The target was a Sel1 repeat family protein from Bacteroidota: MTLDQFNQSLTQAQPPADVHPVLQALWYDANGNWAHAHEIAQSQEGNQPYDHLHAYLHRKEGDRFNANYWYRRAGATFFNGSLDEEWKQLVQNYCRG

The starting antibody Fv, with heavy (H:) and light (L:) chains each numbered sequentially, was: VH: EVKLQESGPGLVAPSQSLSITCTVSGFSLTSYIVNWVRQPPGKGLEWLGMIYPSGGKYYNSALKSRLSISKDNSKSQVFLKMNSLQTDDTARYYCARDELLDGRRVIGYWGQGTSVTVSS VL: DIELTQSPASLAVSLGQRATISCRASKSDDFLIFSLIFWYQQKPGQPPKLLIYLTSNRASGVPDRFWGSGSGTDFTLNIHPVEEEDAATYYCQHQFLETSTFGAGTKLEIK

Predicted structure:
Amino acid sequence: MTLDQFNQSLTQAQPPADVHPVLQALWYDANGNWAHAHEIAQSQEGNQPYDHLHAYLHRKEGDRFNANYWYRRAGATFFNGSLDEEWKQLVQNYCRG
Amino acid sequence: EVKLQESGPGLVAPSQSLSITCTVSGFSLTSYIVNWVRQPPGKGLEWLGMIYPSGGKYYNSALKSRLSISKDNSKSQVFLKMNSLQTDDTARYYCARDELLDGRRVIGYWGQGTSVTVSS
Amino acid sequence: DIELTQSPASLAVSLGQRATISCRASKSDDFLIFSLIFWYQQKPGQPPKLLIYLTSNRASGVPDRFWGSGSGTDFTLNIHPVEEEDAATYYCQHQFLETSTFGAGTKLEIK
Repeated sequence: MTLDQFNQSLTQAQPPADVHPVLQALWYDANGNWAHAHEIAQSQEGNQPYDHLHAYLHRKEGDRFNANYWYRRAGATFFNGSLDEEWKQLVQNYCRG
Repeated sequence: EVKLQESGPGLVAPSQSLSITCTVSGFSLTSYIVNWVRQPPGKGLEWLGMIYPSGGKYYNSALKSRLSISKDNSKSQVFLKMNSLQTDDTARYYCARDELLDGRRVIGYWGQGTSVTVSS
Repeated sequence: DIELTQSPASLAVSLGQRATISCRASKSDDFLIFSLIFWYQQKPGQPPKLLIYLTSNRASGVPDRFWGSGSGTDFTLNIHPVEEEDAATYYCQHQFLETSTFGAGTKLEIK
């Protein structure tokens, strides 16, 4: 799935079916469904992509302690930028091109 | 059932600070995002910012340096503070709660708003 | 941040005719922005009321004579047939992640 295809999917009734679950979580997050995105992040604790998503979601809600915990678990530094910038970076990890 | 009610000072002098309280009922501030939106007389809506259930805060980038949003979950109150008021900050100020429609976030519930006039 | 340009600023329409209100998004954020469009109705002395979410979905209780459409950067709210109770100001809104922007509004008057 290309980045443009993913962007077009954001108004569809459901996330794209044939993509990584973290990309589906980022679809829910973009639509304001933090809780569903967080459920996906929790479904595979210890898996690097899911732990990075988990960190991002806690940063987004303002839970700095949990965000820092999950960034460390993911082997990533605490992101220094806007939420939009981190969302875009995470989405691009799962898009072709 | 879901209700939001704004309470503010009515009249404020230029260069002073504005403080508005949004008192909510019918839902918990630990579960919903609350937005602040203003509307100058005879003009359009301007989104000011929002606060997450856990306390994360985000602001209109043009106004960010003058805005502060906070809340007290136990009192069911959300607070808006705006510094360095000018006459063009005269507006009706709304608090409004998000909801999910088909899993998508919208601003679904609005208070009646409170009028604030900035004048000497 | 995204900017929303609504046109016209005001519109006068006869009962039973069609009103068309435009919202154009102009922004450099590369890949997401435009399809997350919402429409609100505001009558004098009242807070705004959600009509349309995500370009074309009607909120609960909104009559079929209201519909939204659009793609790319160009979006419309349509009202047909226009009724007396539709005299109001209509706002488009874009909401993505932690940012939200309203258009300047379009006032609909009944001739």

Every structure and binding effect described here was predicted by computation, not measured.

## Variant 1: H:Arg104 and L:Phe31

With leucine in place of both H:Arg104 (CDR-H3) and L:Phe31 (CDR-L1), predicted engagement with the target faded sharply, and no reliable complex emerged. The arginine had hydrogen-bonded to the backbone of target Gln12 and rested against Asn31, while the phenylalanine had lain against Leu3, Trp87 and Lys88. Leucine offers neither a polar tip nor an aromatic face, so either loss could have mattered.

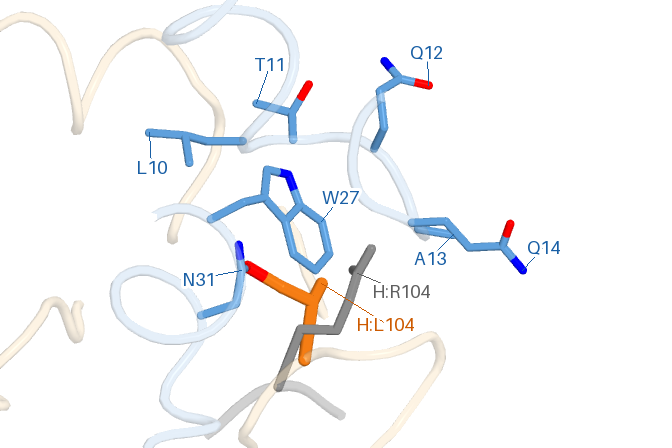
Leucine in place of H:Arg104 near target Gln12 and Asn31, with the old side chain gray, the new one orange and target residues blue. The close-ups each come from a single predicted structure, whose polar contacts are dashed; some don't hold up in repeat predictions, and the text doesn't count them.

## Variant 2: H:Tyr58

Isoleucine in place of H:Tyr58 (CDR-H2) greatly hindered predicted binding, leaving the pose uncertain. The tyrosine had hydrogen-bonded to the backbone of target Lys60 and touched Leu83. Isoleucine, shorter and without a hydroxyl, presumably could not serve both.

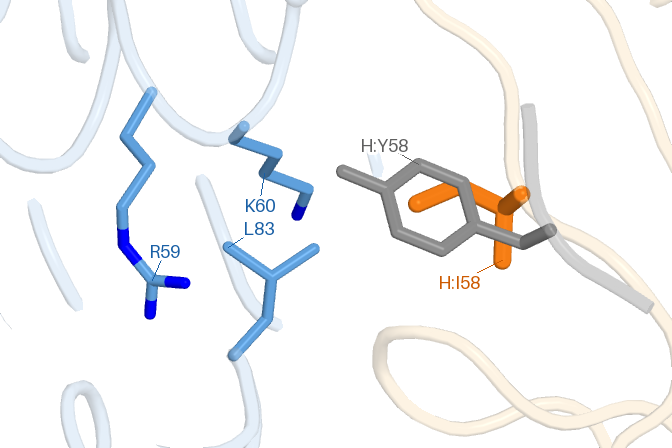
Isoleucine in place of H:Tyr58, with target Lys60 and Leu83.

## Variant 3: H:Tyr52 and L:Leu97

With glutamate in place of H:Tyr52 (CDR-H2) and isoleucine in place of L:Leu97 (CDR-L3), predicted affinity fell far below that of the parent sequence, the best design so far. No dependable pose was found. The tyrosine had covered target Lys60 and Glu61, and the leucine had met Asp29, Asp84 and Trp87. An acid near Glu61 may have been repelled, but the edits were not separated.

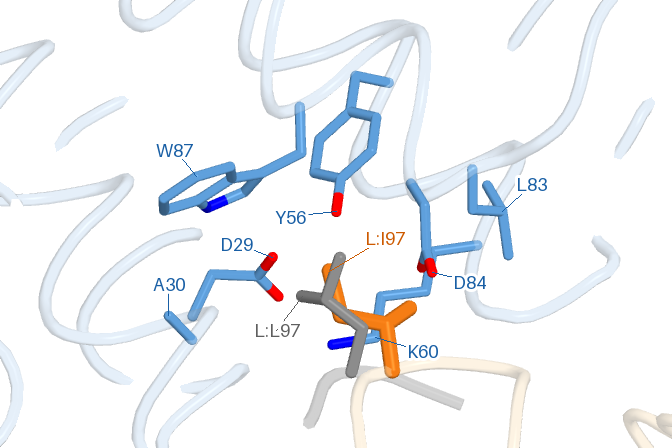
Isoleucine in place of L:Leu97, with target Asp29, Asp84 and Trp87.

## Variant 4: H:Tyr58 and L:Leu32

Given phenylalanine in place of H:Tyr58 and methionine in place of L:Leu32 (CDR-L1), engagement likely weakened greatly, with no well-defined complex. Phenylalanine kept the ring but lacked the hydroxyl that probably bonded to target Lys60. The leucine's contact with target Trp87 may also have suffered.

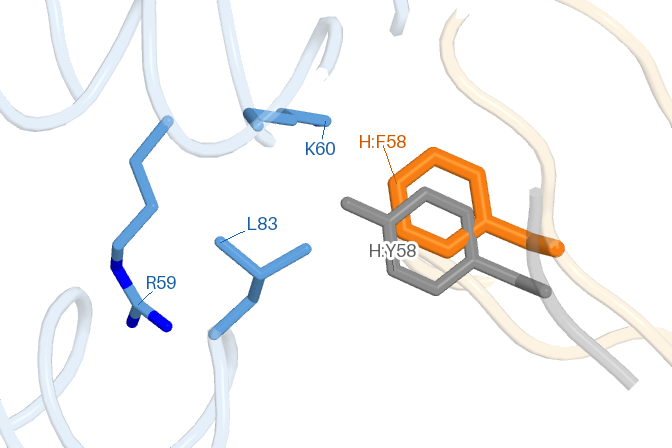
Phenylalanine in place of H:Tyr58, with target Lys60 and Leu83.

## Variant 5: H:Tyr58

Arginine in place of H:Tyr58 severely hindered modelled binding, and the pose was unresolved. Arginine can donate hydrogen bonds, but it is flexible and would bring positive charge near target Lys60. Together, the substitutions here suggested a need for both a rigid ring against Leu83 and a hydroxyl for the Lys60 backbone.

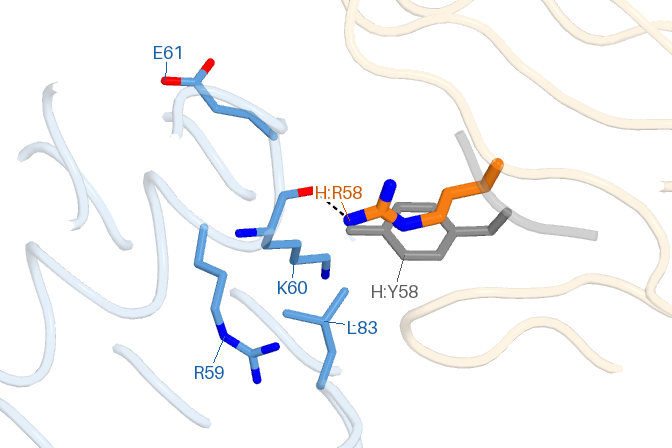
Arginine in place of H:Tyr58, with target Arg59, Lys60 and Leu83.

## Variant 6: H:Ser54 and L:Ser35

Following glycine in place of H:Ser54 (CDR-H2) and proline in place of L:Ser35 (CDR-L1), predicted affinity increased, and this variant became the parent sequence. H:Ser54 had hydrogen-bonded to the side chain and backbone of target Glu61; now H:Gly54 and H:Gly55 both bonded to it backbone to backbone. L:Ser35 had only grazed target Asn7 and Thr11, and proline made no lasting contact. Elsewhere, L:Phe34 reached target Gln8 and L:Leu97 reached Ala30. Either edit may have helped by reshaping its loop.

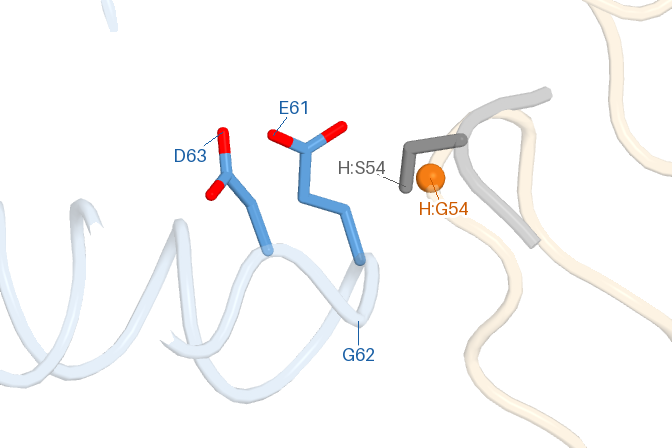
Glycine in place of H:Ser54, with target Glu61, Gly62 and Asp63.

## Variant 7: L:Leu36 and L:Phe96

With methionine in place of L:Leu36 (CDR-L1) and lysine in place of L:Phe96 (CDR-L3), engagement likely intensified, and both edits were carried forward. The longer methionine added target Leu10 to the existing Thr11 contact. Lysine gave up the phenylalanine's contacts with Ala30 and Trp87 and lay against Asp84, a plausible charge match, though without a salt bridge.

CDR-L1 also rearranged its contacts. L:Phe31 left target Leu3, Asn7 and Trp87, while L:Ile33 took up Trp87 and Lys88, and L:Phe34 gained Leu10. Neither edit could be credited alone.

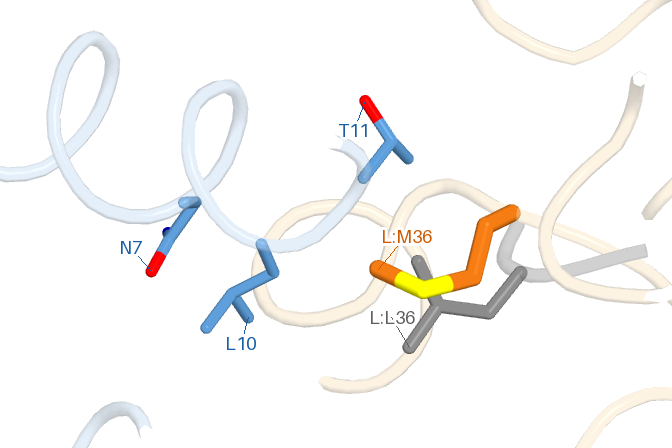
Methionine in place of L:Leu36, with target Asn7, Leu10 and Thr11.

## Variant 8: H:Arg104 and L:Lys96

Histidine in place of H:Arg104, with glutamate in place of L:Lys96, strongly hindered predicted binding and yielded no trustworthy pose. By now the arginine bonded to target Asn31 and the backbones of Leu10 and Gln12, and also lay against Trp27. Histidine was probably too short to span these partners, and glutamate would have set a like charge beside Asp84.

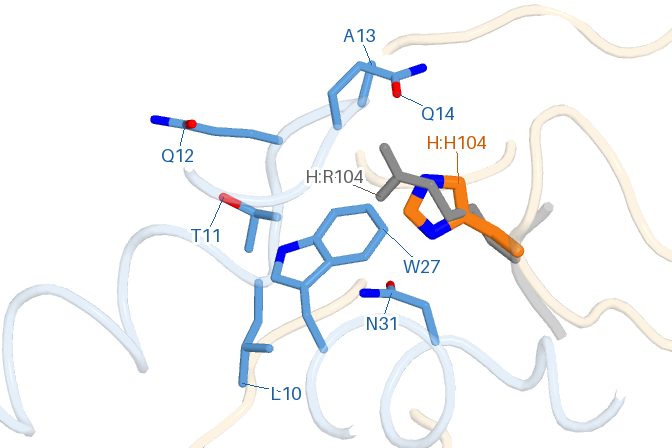
Histidine in place of H:Arg104, with target Leu10, Gln12, Trp27 and Asn31.

## Variant 9: H:Gly54 and H:Gly55

After phenylalanine was put in place of both H:Gly54 and H:Gly55, computed affinity dropped steeply, and the binder could not be placed reliably. In the parent sequence, H:Gly54 only brushed target Glu61 and Gly62, whereas H:Gly55 held a backbone hydrogen bond with Glu61. Two bulky rings may have crowded this polar site or disfavored a turn that relied on glycine.

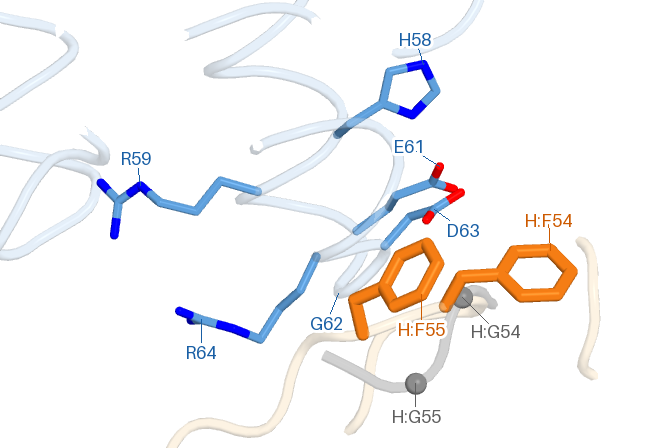
Phenylalanine in place of H:Gly54 and H:Gly55, laid onto the earlier design's pose near target Glu61, Gly62 and Asp63.

## Variant 10: L:Phe34 and L:Pro35

With tyrosine in place of L:Phe34 and serine in place of L:Pro35, engagement likely faded. The phenylalanine had nestled among target Leu10, Ala30 and Trp87, but tyrosine kept only Trp87. Proline had skimmed Asn7, and serine made no consistent contact. L:Ile33 lost Asn7 and Trp87, and H:Arg104 lost Trp27; gains including a salt bridge from L:Asp29 to Lys88 apparently did not compensate. A hydroxyl in a nonpolar patch or a looser loop could each have been responsible.

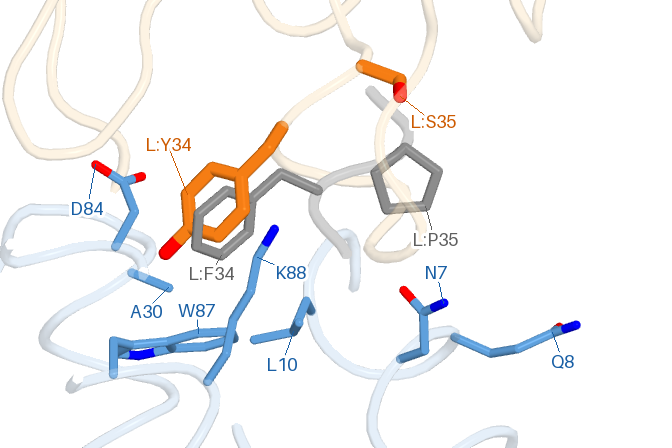
Tyrosine in place of L:Phe34 and serine in place of L:Pro35, with target Asn7, Leu10, Ala30 and Trp87.

## Variant 11: H:Gly54 and H:Leu101

Arginine in place of H:Gly54, with valine in place of H:Leu101 (CDR-H3), helped predicted binding, and the pair entered the parent sequence. Where glycine had scarcely reached the target, arginine lay along Glu61 and Asp63, formed a salt bridge with Asp63 and bonded backbone to backbone with Glu61. Position 101 made no stable contact before or after, and L:Phe34 lost target Ala30. A long cation suits this acidic site, although an indirect contribution from valine could not be excluded.

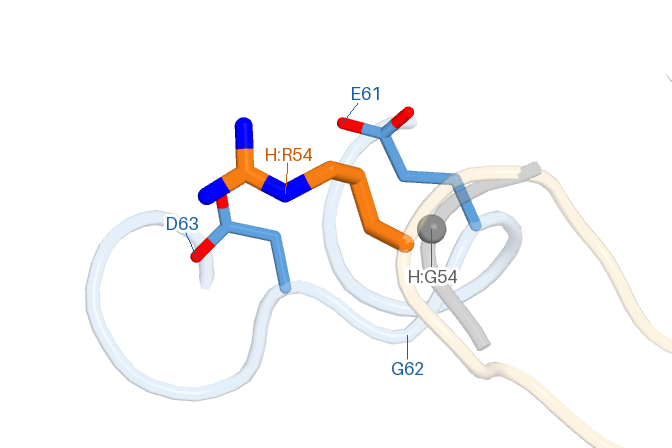
Arginine in place of H:Gly54, with target Glu61, Gly62 and Asp63.

## Variant 12: L:Leu97

With isoleucine in place of L:Leu97, predicted affinity was roughly maintained, and the parent sequence was kept. Both isomers touched target Leu83, Asp84 and Trp87 and made a backbone hydrogen bond to Asp84, while L:Phe34 regained Ala30. This tolerance pointed to the H:Tyr52 edit as the likelier problem in variant 3, though the background had since changed.

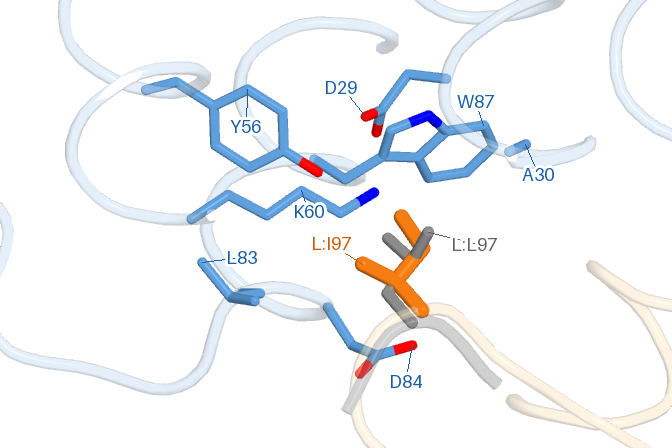
Isoleucine in place of L:Leu97, with target Leu83, Asp84 and Trp87.

## Variant 13: H:Tyr52 and L:Glu98

Given glutamine in place of H:Tyr52 and arginine in place of L:Glu98 (CDR-L3), engagement likely declined drastically, and no credible pose remained. Glutamine removed the ring covering target Lys60 and Glu61. The glutamate had touched Ser82 and Leu83, accepting a hydrogen bond from the Leu83 backbone, a role arginine's side chain cannot fill. Either change might have sufficed.

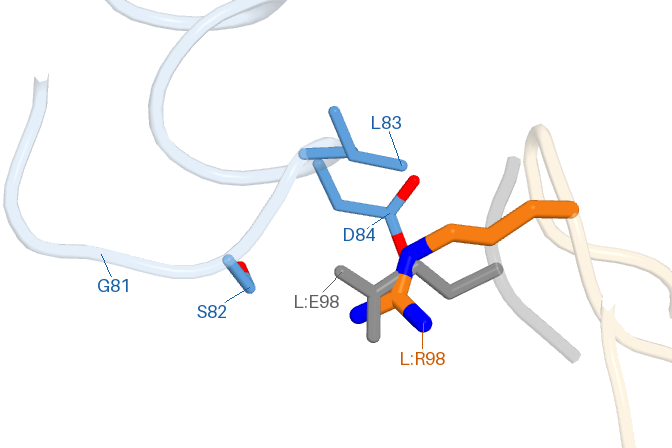
Arginine in place of L:Glu98, with target Ser82, Leu83 and Asp84.

## Variant 14: H:Arg104 and L:Leu54

Serine in place of H:Arg104, with tyrosine in place of L:Leu54 (CDR-L2), greatly hindered computed binding and left the complex ill-defined. The leucine had made only glancing contact with target Asn31, where a larger ring might clash. Serine was probably far too short to preserve the arginine's bonds to Leu10, Gln12 and Asn31. Each replacement of this arginine had fared badly, but always alongside another edit.

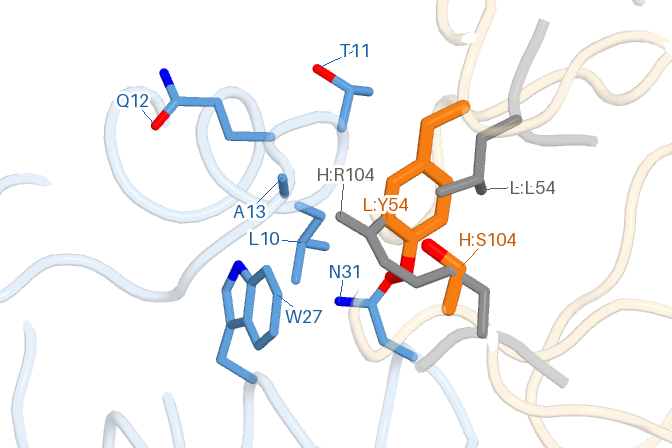
Serine in place of H:Arg104 and tyrosine in place of L:Leu54, with target Leu10, Gln12, Trp27 and Asn31.

## Variant 15: L:Glu98

Aspartate in place of L:Glu98 decreased predicted affinity relative to the parent sequence. The shorter acid still touched target Leu83 but lost Ser82 and the hydrogen bonds to Leu83 and Asp84. Its charge now sat near Asp84, as did that of L:Asp30. L:Leu97 gained Asp29 but lost its bond to Asp84, and a new salt bridge from L:Lys96 to Asp84 seemingly could not offset these costs. Side-chain length thus appeared to matter even with charge conserved.

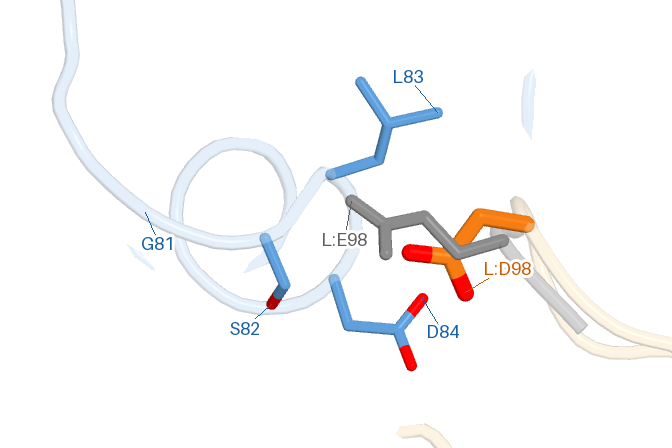
Aspartate in place of L:Glu98, with target Ser82, Leu83 and Asp84.

## Variant 16: H:Ile33

With valine in place of H:Ile33 (CDR-H1), engagement likely strengthened, and the edit was retained. Neither residue made sustained contact with the target, so the contacts did not explain the gain.

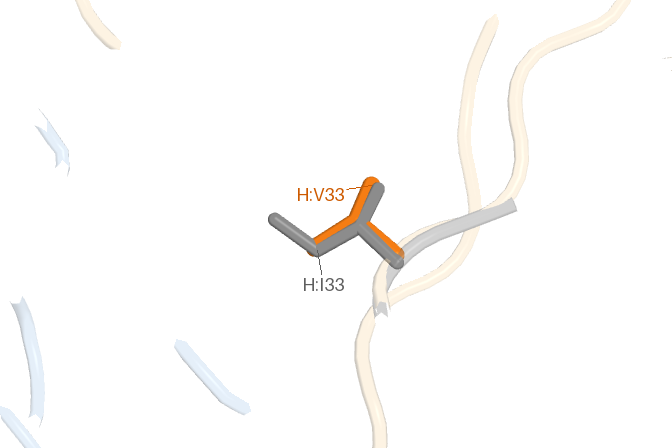
Valine in place of H:Ile33, with no target residue close enough to be drawn.

## The resulting design and the target's preferences

Variant 16 was the best overall, with a confidently modelled interface and predicted binding far better than at the start. It carried H:Val33, H:Arg54, H:Val101, L:Pro35, L:Met36 and L:Lys96: VH: EVKLQESGPGLVAPSQSLSITCTVSGFSLTSYVVNWVRQPPGKGLEWLGMIYPRGGKYYNSALKSRLSISKDNSKSQVFLKMNSLQTDDTARYYCARDELVDGRRVIGYWGQGTSVTVSS VL: DIELTQSPASLAVSLGQRATISCRASKSDDFLIFPMIFWYQQKPGQPPKLLIYLTSNRASGVPDRFWGSGSGTDFTLNIHPVEEEDAATYYCQHQKLETSTFGAGTKLEIK

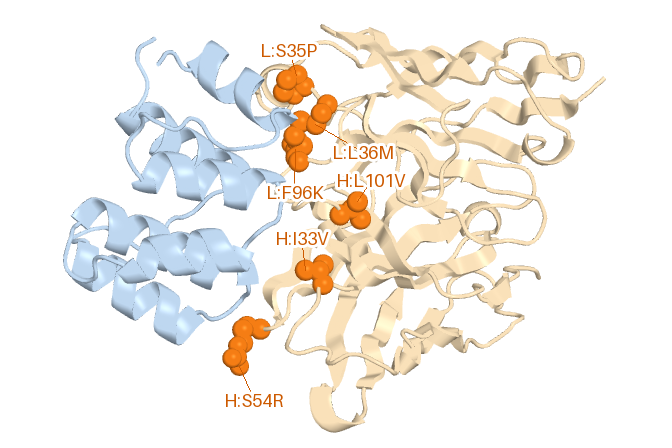
The final complex, with the target pale blue, the binder pale orange and side chains differing from the start as orange spheres.

Around target Lys60 and Glu61, the predictions favored tyrosines at H:52 and H:58, with the backbone of H:54 to H:56 hydrogen-bonding to Glu61. Arginine suited H:54 beside Asp63, although its salt bridge was absent from the final model. At target Leu10, Gln12, Trp27 and Asn31, they favored the reach and hydrogen-bond donors of H:Arg104, flanked by H:Arg105 on Asn31 and Gly32 and H:Leu100 on Asn33.

The surface formed by target Leu10, Thr11 and Trp87 was best matched by nonpolar L:Ile33, L:Phe34 and L:Met36, with proline at L:35. Along target Ser82 to Asp84, the preference was for lysine at L:96, leucine or isoleucine at L:97, and glutamate at L:98.

The clearest changes to avoid were replacing H:Tyr58 and shortening L:Glu98. On the weaker evidence of paired edits, the predictions also disfavored replacing H:Tyr52 or H:Arg104, placing aromatic rings at both H:54 and H:55, adding a hydroxyl at L:34 while removing L:Pro35, and putting an acid at L:96 beside target Asp84.